The target is a thioredoxin family protein from Cytophagales.

Target sequence: MKKASATQPNTALRSAQSAVLLIFFMPANLNTHPHRALLTALAESIQAQFGSHLRVLQIDEVENPDVMSSFGITETPTFVLVKQGVELWRQVGICTEKVLVSLIRQHLTDNK

Starting nanobody, numbered sequentially along the chain: QVQLVESGGGLVQAGGSLRLSCGASGTDTGFDVMGWYRQASGKQRELVASILLSGRTSYADSVKGRFTISRDNAKNTVYLQMNSLKPEDTAVYYCKAARFTTRGLDVYWGQGTQVTVSS

Predicted structure:
Amino acid sequence: MKKASATQPNTALRSAQSAVLLIFFMPANLNTHPHRALLTALAESIQAQFGSHLRVLQIDEVENPDVMSSFGITETPTFVLVKQGVELWRQVGICTEKVLVSLIRQHLTDNK
Amino acid sequence: QVQLVESGGGLVQAGGSLRLSCGASGTDTGFDVMGWYRQASGKQRELVASILLSGRTSYADSVKGRFTISRDNAKNTVYLQMNSLKPEDTAVYYCKAARFTTRGLDVYWGQGTQVTVSS
């Protein structure tokens, strides 16, 4: 397993070097439950396709309003791709898996 | 283990200023989001300000223009400069830090520091 000690003195302690896809979910309630289930399935599918190259995180407004606010999320769902603390791309609103996967691949390739 | 320790709270007159600090120990890994929450007696905890690793900030409407959040990533520390304090700012202020991991979002909270603004 890797040790993360080599660059610890710089401006940031190490976050994972792989990219992160943040999926900002609508609040959990009876009206949103089916939509949240579809987003979870989408998140799991994307995670499976990218493996260790992408971390897919589901962000709930109720549990983590600071994350929502920090990224300026005003509509849900929203998808944000981040690498090494830098936002590379975002998609506001529902989007098909095919479109999301294509955009993620494009941005990961362009920034290698 | 990761521990967040707040300092800088206290009693201050309306119109005064305080600077809160929150240092993290027990980790050599930084945080993707750091921020401050507050909880007044009998009320729910509310977000005050947050700052991303990139330096992007966000503020509650009630504190915009009066409070400034900043971070020192080398020290794994977040600060809240509170100016033009009002009695309604009286609360326990909690530091929060979060990082993105393969298992999800790791979240840590401090124990809180009391800020009391007298009229």

All structures and effects described here are predictions from a model, and none has been checked by experiment.

The first variant, D28T+T102E, is predicted to boost binding over the starting nanobody and becomes the template, the design on which further mutations are made. The starting nanobody cannot be placed reliably on the target, whereas this one can. In CDR3, Glu102 rests against target Arg55, where its negative charge may help, while Thr28 in CDR1 makes no lasting contact. The gain cannot be assigned to either mutation alone.

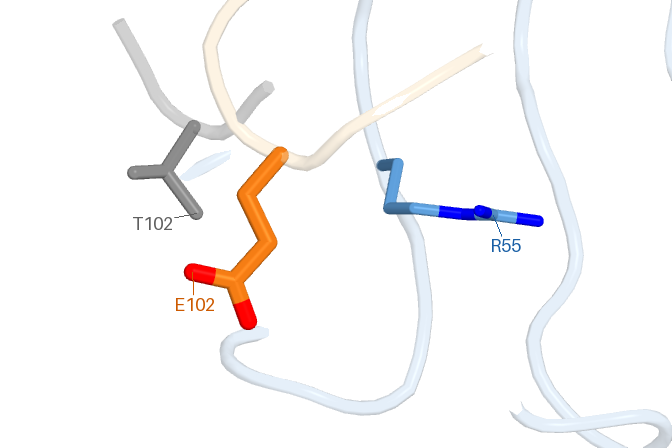
T102E beside target Arg55, with the old side chain in gray, the new one in orange and target residues in blue. Dashes in these pictures mark polar contacts in a single prediction; the text follows the consensus of the predictions, so the two can differ.

With R56D+F100L, predicted affinity decreases. In the template, Arg56 of CDR2 hydrogen-bonds to the backbone of target Ser70 and Phe71 and leans on Phe71. The binder's Phe100 sits against a hydrophobic patch of target Val20, Leu22, Leu57 and Phe71, and its backbone hydrogen-bonds to target Arg55. The variant has no dependable placement. Aspartate cannot donate arginine's hydrogen bonds, and leucine may cover too little of the patch.

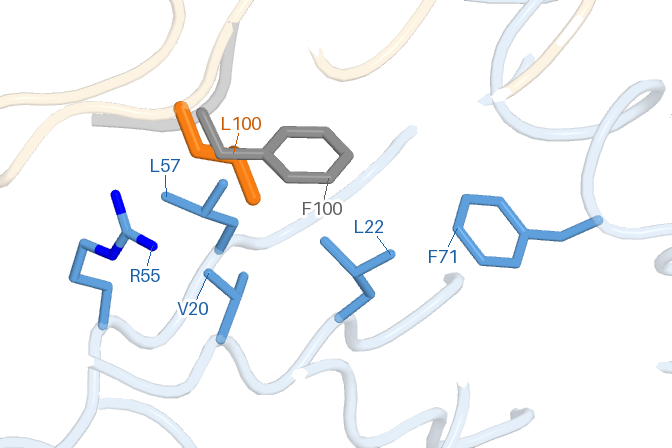
F100L, overlaid on the template's pose, with target Val20, Leu22, Arg55, Leu57 and Phe71.

F31Y+R56Y scores far below the template. The binder's Phe31 has no stable contact to lose, so suspicion falls on position 56, where a rigid tyrosine may fail to reach the target backbone as arginine does. The variant's binding mode is uncertain, however, and F31Y could also contribute.

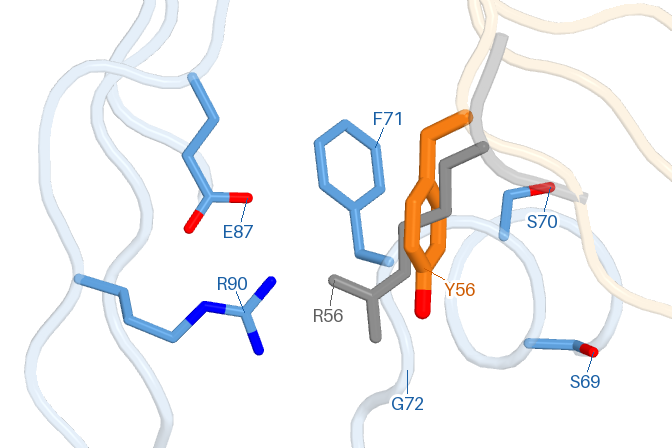
R56Y with target Ser69, Ser70, Phe71, Gly72 and Arg90.

R56Q+F100W leaves predicted affinity about the same, and the template is kept. Gln56 retains the hydrogen bond to the backbone of target Ser70 but loses touch with Phe71. Trp100 covers the same hydrophobic patch as phenylalanine, without the backbone bond to target Arg55. The nanobody also shifts, bringing its Val33 and Ser50 against target Asp66, so gains and losses may cancel. In this pairing at least, position 56 needs no positive charge and position 100 accepts a larger ring.

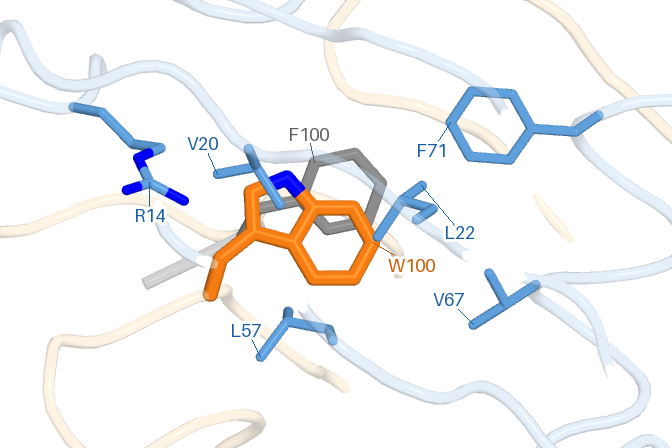
F100W among target Val20, Leu22, Leu57, Val67 and Phe71.

F100Y+D106E is predicted to diminish binding sharply. The binder's Asp106 has no persistent partner on the target, while tyrosine at 100 would bring a hydroxyl to the hydrophobic patch. Burying a polar group without a hydrogen-bond partner is costly, which is a plausible explanation, though there is no trustworthy structure of the variant to confirm it.

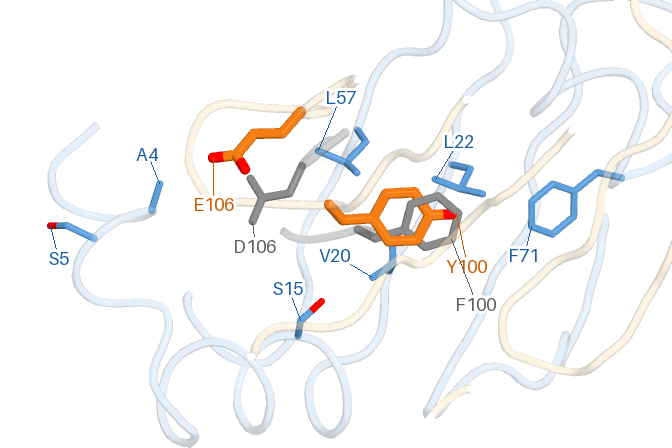
F100Y+D106E with target Ser5, Ser15, Val20, Leu22, Leu57 and Phe71.

For S58L+F100Y, predicted affinity decreases steeply, and the model again finds no convincing complex. In the template, Ser58 lies against target Ser69, a polar spot that may not suit leucine. Tyrosine at 100 has now fared badly with different partners, which strengthens the case against its hydroxyl without isolating it.

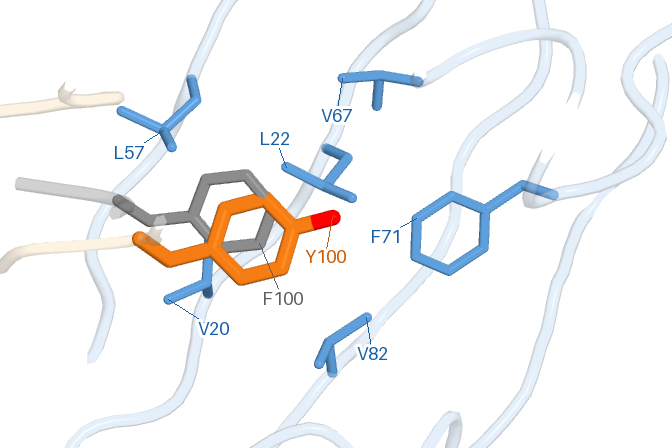
F100Y among target Val20, Leu22, Leu57, Val67, Phe71 and Val82.

T29H+F31L scores about level with the template and is not carried forward. Neither CDR1 position holds a steady contact with the target before or after mutation, which probably explains why such different side chains matter so little.

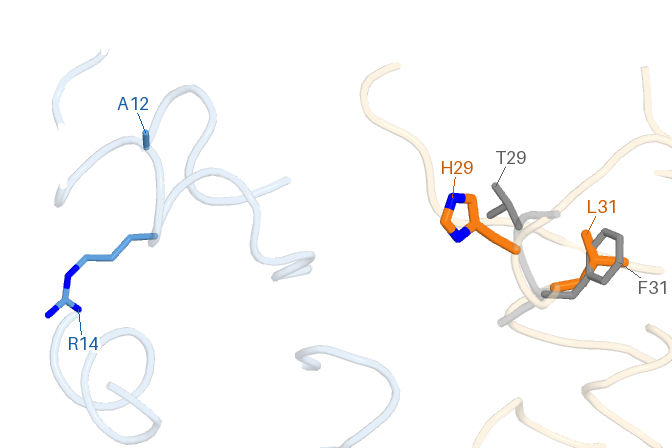
T29H+F31L with target Ala12 and Arg14.

D32W is predicted to diminish binding greatly. The binder's Asp32 does not consistently touch the target, and the variant cannot be placed with confidence, so the contacts do not explain the loss. The bulky tryptophan might crowd the interface or reshape CDR1. A position without contacts is not necessarily free to change.

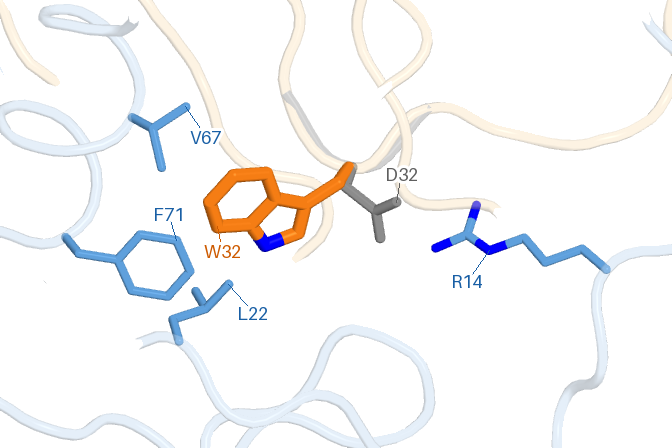
D32W, overlaid on the template's pose, with target Arg14, Leu22, Val67 and Phe71.

L53N+R56E scores far below the template, with no well-defined binding mode. In the template, Leu53 rests on target Gly85, and asparagine would make that contact more polar. Glutamate at 56 might seem attractive, since the binder's Arg56 lies near the like-charged target Arg90. But glutamate, like aspartate, cannot donate hydrogen bonds to backbone carbonyls, and that loss may outweigh any relief of repulsion.

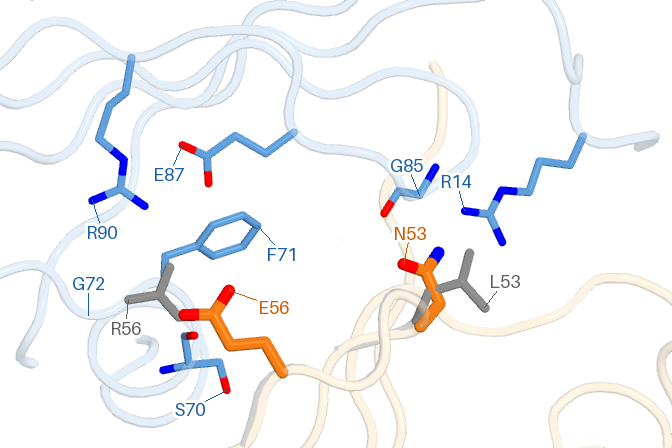
L53N+R56E, overlaid on the template's pose, with target Ser70, Phe71, Gly85, Glu87 and Arg90.

F100S+D106N brings a large decrease in predicted affinity. Serine is small and polar, so it could replace little of the contact between the binder's Phe100 and the target's hydrophobic patch. That seems a likelier cause than the change at 106, a position with no stable contact, although the variant's placement is too uncertain to tell.

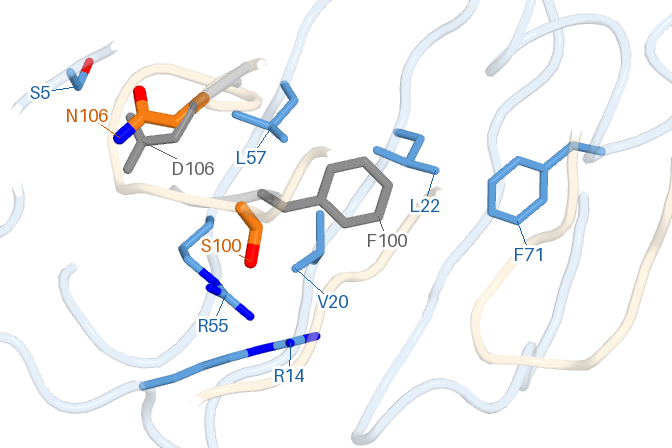
F100S+D106N, overlaid on the template's pose, with target Val20, Leu22, Arg55, Leu57 and Phe71.

I51V+R56K is predicted to diminish binding, and no reliable complex emerges. The template's Ile51 only grazes target Ser70, though it may help support CDR2. Lysine keeps the charge of Arg56 but lacks its flat guanidinium group, which can donate hydrogen bonds to neighboring backbone carbonyls. Together with the glutamine variant, this suggests that hydrogen-bond geometry matters more than charge at 56.

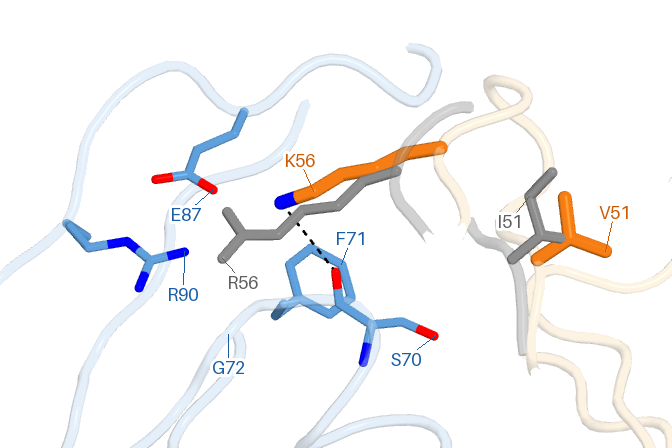
I51V+R56K with target Ser70, Phe71, Gly72, Glu87 and Arg90.

T101G is predicted to boost binding greatly, and this variant becomes the template. Threonine and glycine alike only brush target Arg55 and Leu57, so the local contacts do not account for the gain. The nanobody shifts, however: its Val33 and Ser50 now meet target Asp66, and Ser50 hydrogen-bonds to that residue's backbone. Glycine allows backbone angles that threonine resists, and next to Phe100 this freedom may let the binder settle into a better fit.

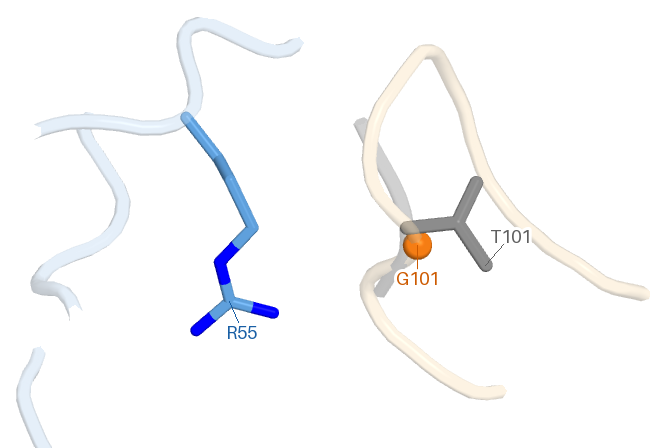
T101G beside target Arg55.

L53V+G101T scores far below the new template. The shorter Val53 hardly reaches target Gly85, while the restored Thr101 skims target Arg55 and Leu57 as glycine does. The nanobody moves, and its Leu105 loses contact with target Ile59. Since T101G alone gives a large gain, reversing it probably explains much of this drop, with valine possibly adding to it.

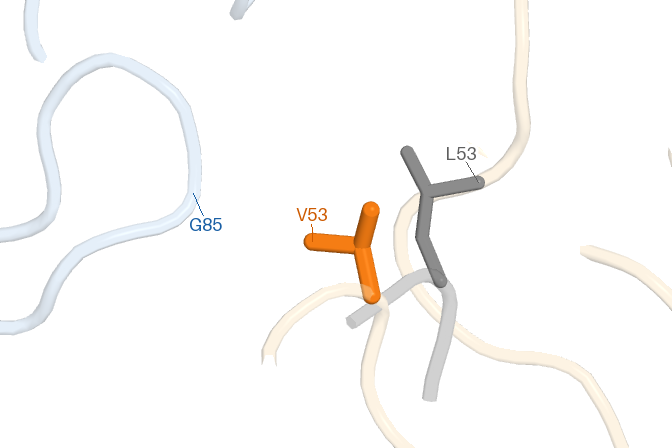
L53V beside target Gly85.

With V33K+S58Y, predicted affinity decreases sharply, and the binding mode becomes uncertain. The template's Val33 fits against target Asp66 and Val67, and its Ser58 against target Ser69. Lysine could in principle pair with Asp66, but both mutations put much larger side chains where small ones already touch the target, so crowding is a reasonable guess.

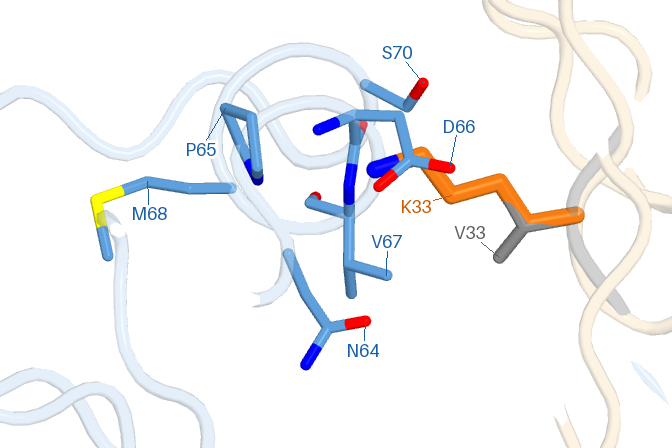
V33K, overlaid on the template's pose, with target Asn64, Pro65, Asp66, Val67 and Ser70.

T29F+G30I increases predicted affinity and is adopted as the template. Neither of the old CDR1 residues holds on to the target. Now Ile30 lies against target Leu13 and Arg14 and forms a backbone-to-backbone hydrogen bond with Arg14, while Phe29 touches both lightly. The binder's Thr28 also gains a backbone bond to Arg14, and framework Asn76 meets Leu13. The added nonpolar surface may hold this stretch of target alongside CDR1 so that the backbones can pair. Ile30 makes the closer contacts, but its effect is not tested separately.

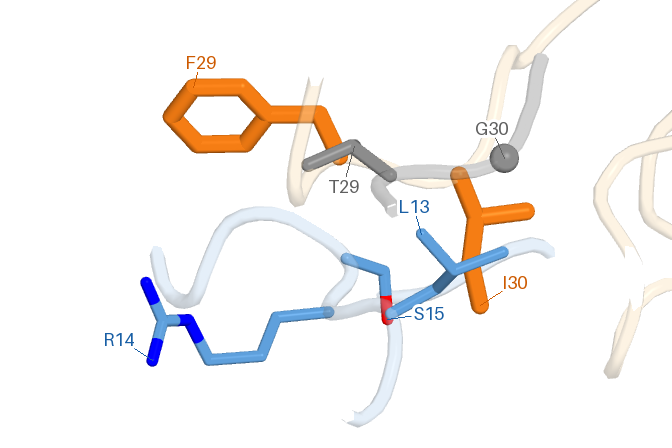
T29F+G30I with target Leu13, Arg14 and Ser15.

T28V+F100T is predicted to diminish binding severely, leaving no credible placement. The binder's Thr28 bonds to target Arg14 through its backbone, which valine could in principle also do. Threonine at 100, like serine, is probably too small and polar for the target's hydrophobic patch, making it the likelier cause.

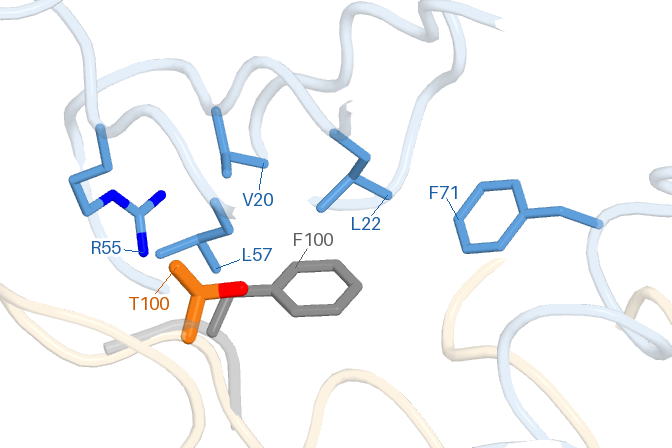
F100T, overlaid on the template's pose, with target Val20, Leu22, Arg55, Leu57 and Phe71.

F29Y+L53S scores on a par with the template, which stays in place. Tyr29 makes fuller contact than phenylalanine, lying along target Arg14, Ser15 and Ala16, while Ser53 keeps only a faint touch on target Gly85. A gain in CDR1 may offset a loss in CDR2, or neither mutation may matter much.

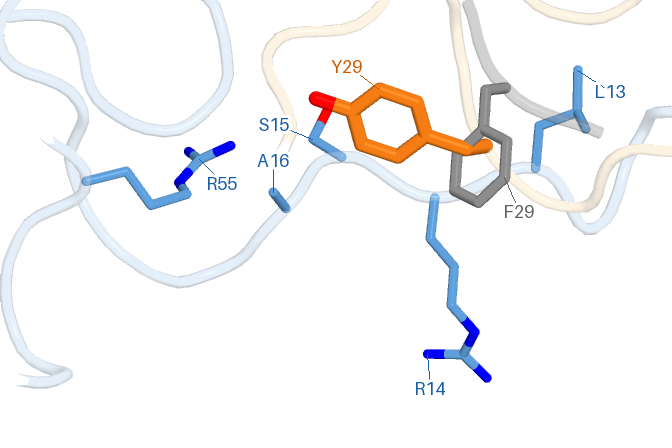
F29Y with target Leu13, Arg14, Ser15, Ala16 and Arg55.

Predicted affinity decreases with F29H+S58K. His29 brushes target Leu13 and Arg14 much as phenylalanine does, and Lys58 still rests on target Ser69, so the mutated sites offer little explanation. Elsewhere, the binder's Ser50 loses its hydrogen bond to the backbone of target Asp66, perhaps because the long lysine disturbs the fit nearby.

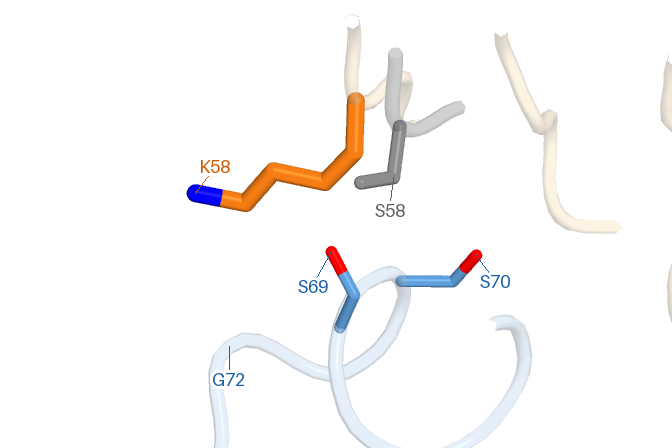
S58K with target Ser69, Ser70 and Gly72.

The best design overall carries D28T+T29F+G30I+T101G+T102E. It scores far above the starting nanobody, and its interface is predicted with confidence.

Final sequence: QVQLVESGGGLVQAGGSLRLSCGASGTTFIFDVMGWYRQASGKQRELVASILLSGRTSYADSVKGRFTISRDNAKNTVYLQMNSLKPEDTAVYYCKAARFGERGLDVYWGQGTQVTVSS

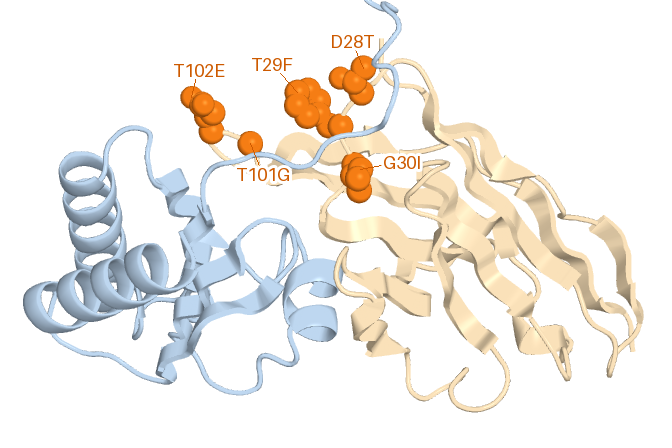
The whole final complex, with the target in pale blue, the binder in pale orange and side chains that differ from the start as orange spheres.

Against this target, the predictions favor a large, nonpolar aromatic side chain at binder position 100 to cover target Val20, Leu22, Leu57 and Phe71. Phenylalanine serves, as does tryptophan when paired with Gln56. They favor glycine next door at 101, the only gain traced to a single mutation. At 56 they favor a hydrogen-bond donor shaped to reach the target backbone around Ser70: arginine, or glutamine in that same pairing. In CDR1 they favor Ile30 beside an aromatic residue at 29, with the loop's backbone paired to target Arg14.

The modelled interface also surrounds target Asp66 with hydrogen bonds from the binder's Tyr37 and Ser50 and a salt bridge from its Lys96. The binder's Leu52 meets target Ser70 and Phe71, and its Leu105 meets target Ile59 and Asn64. These binder positions are never varied, so their preferences remain unknown. Compact residues, Val33 and Ser58, appear to suit the binder's contacts with target Val67 and Ser69.

The predictions argue against tryptophan at 32 and a return to threonine at 101. Less firmly, because the evidence comes from paired mutations, they also disfavor leucine, serine, threonine or tyrosine at 100; acidic residues, lysine or tyrosine at 56; and larger side chains at 33 and 58.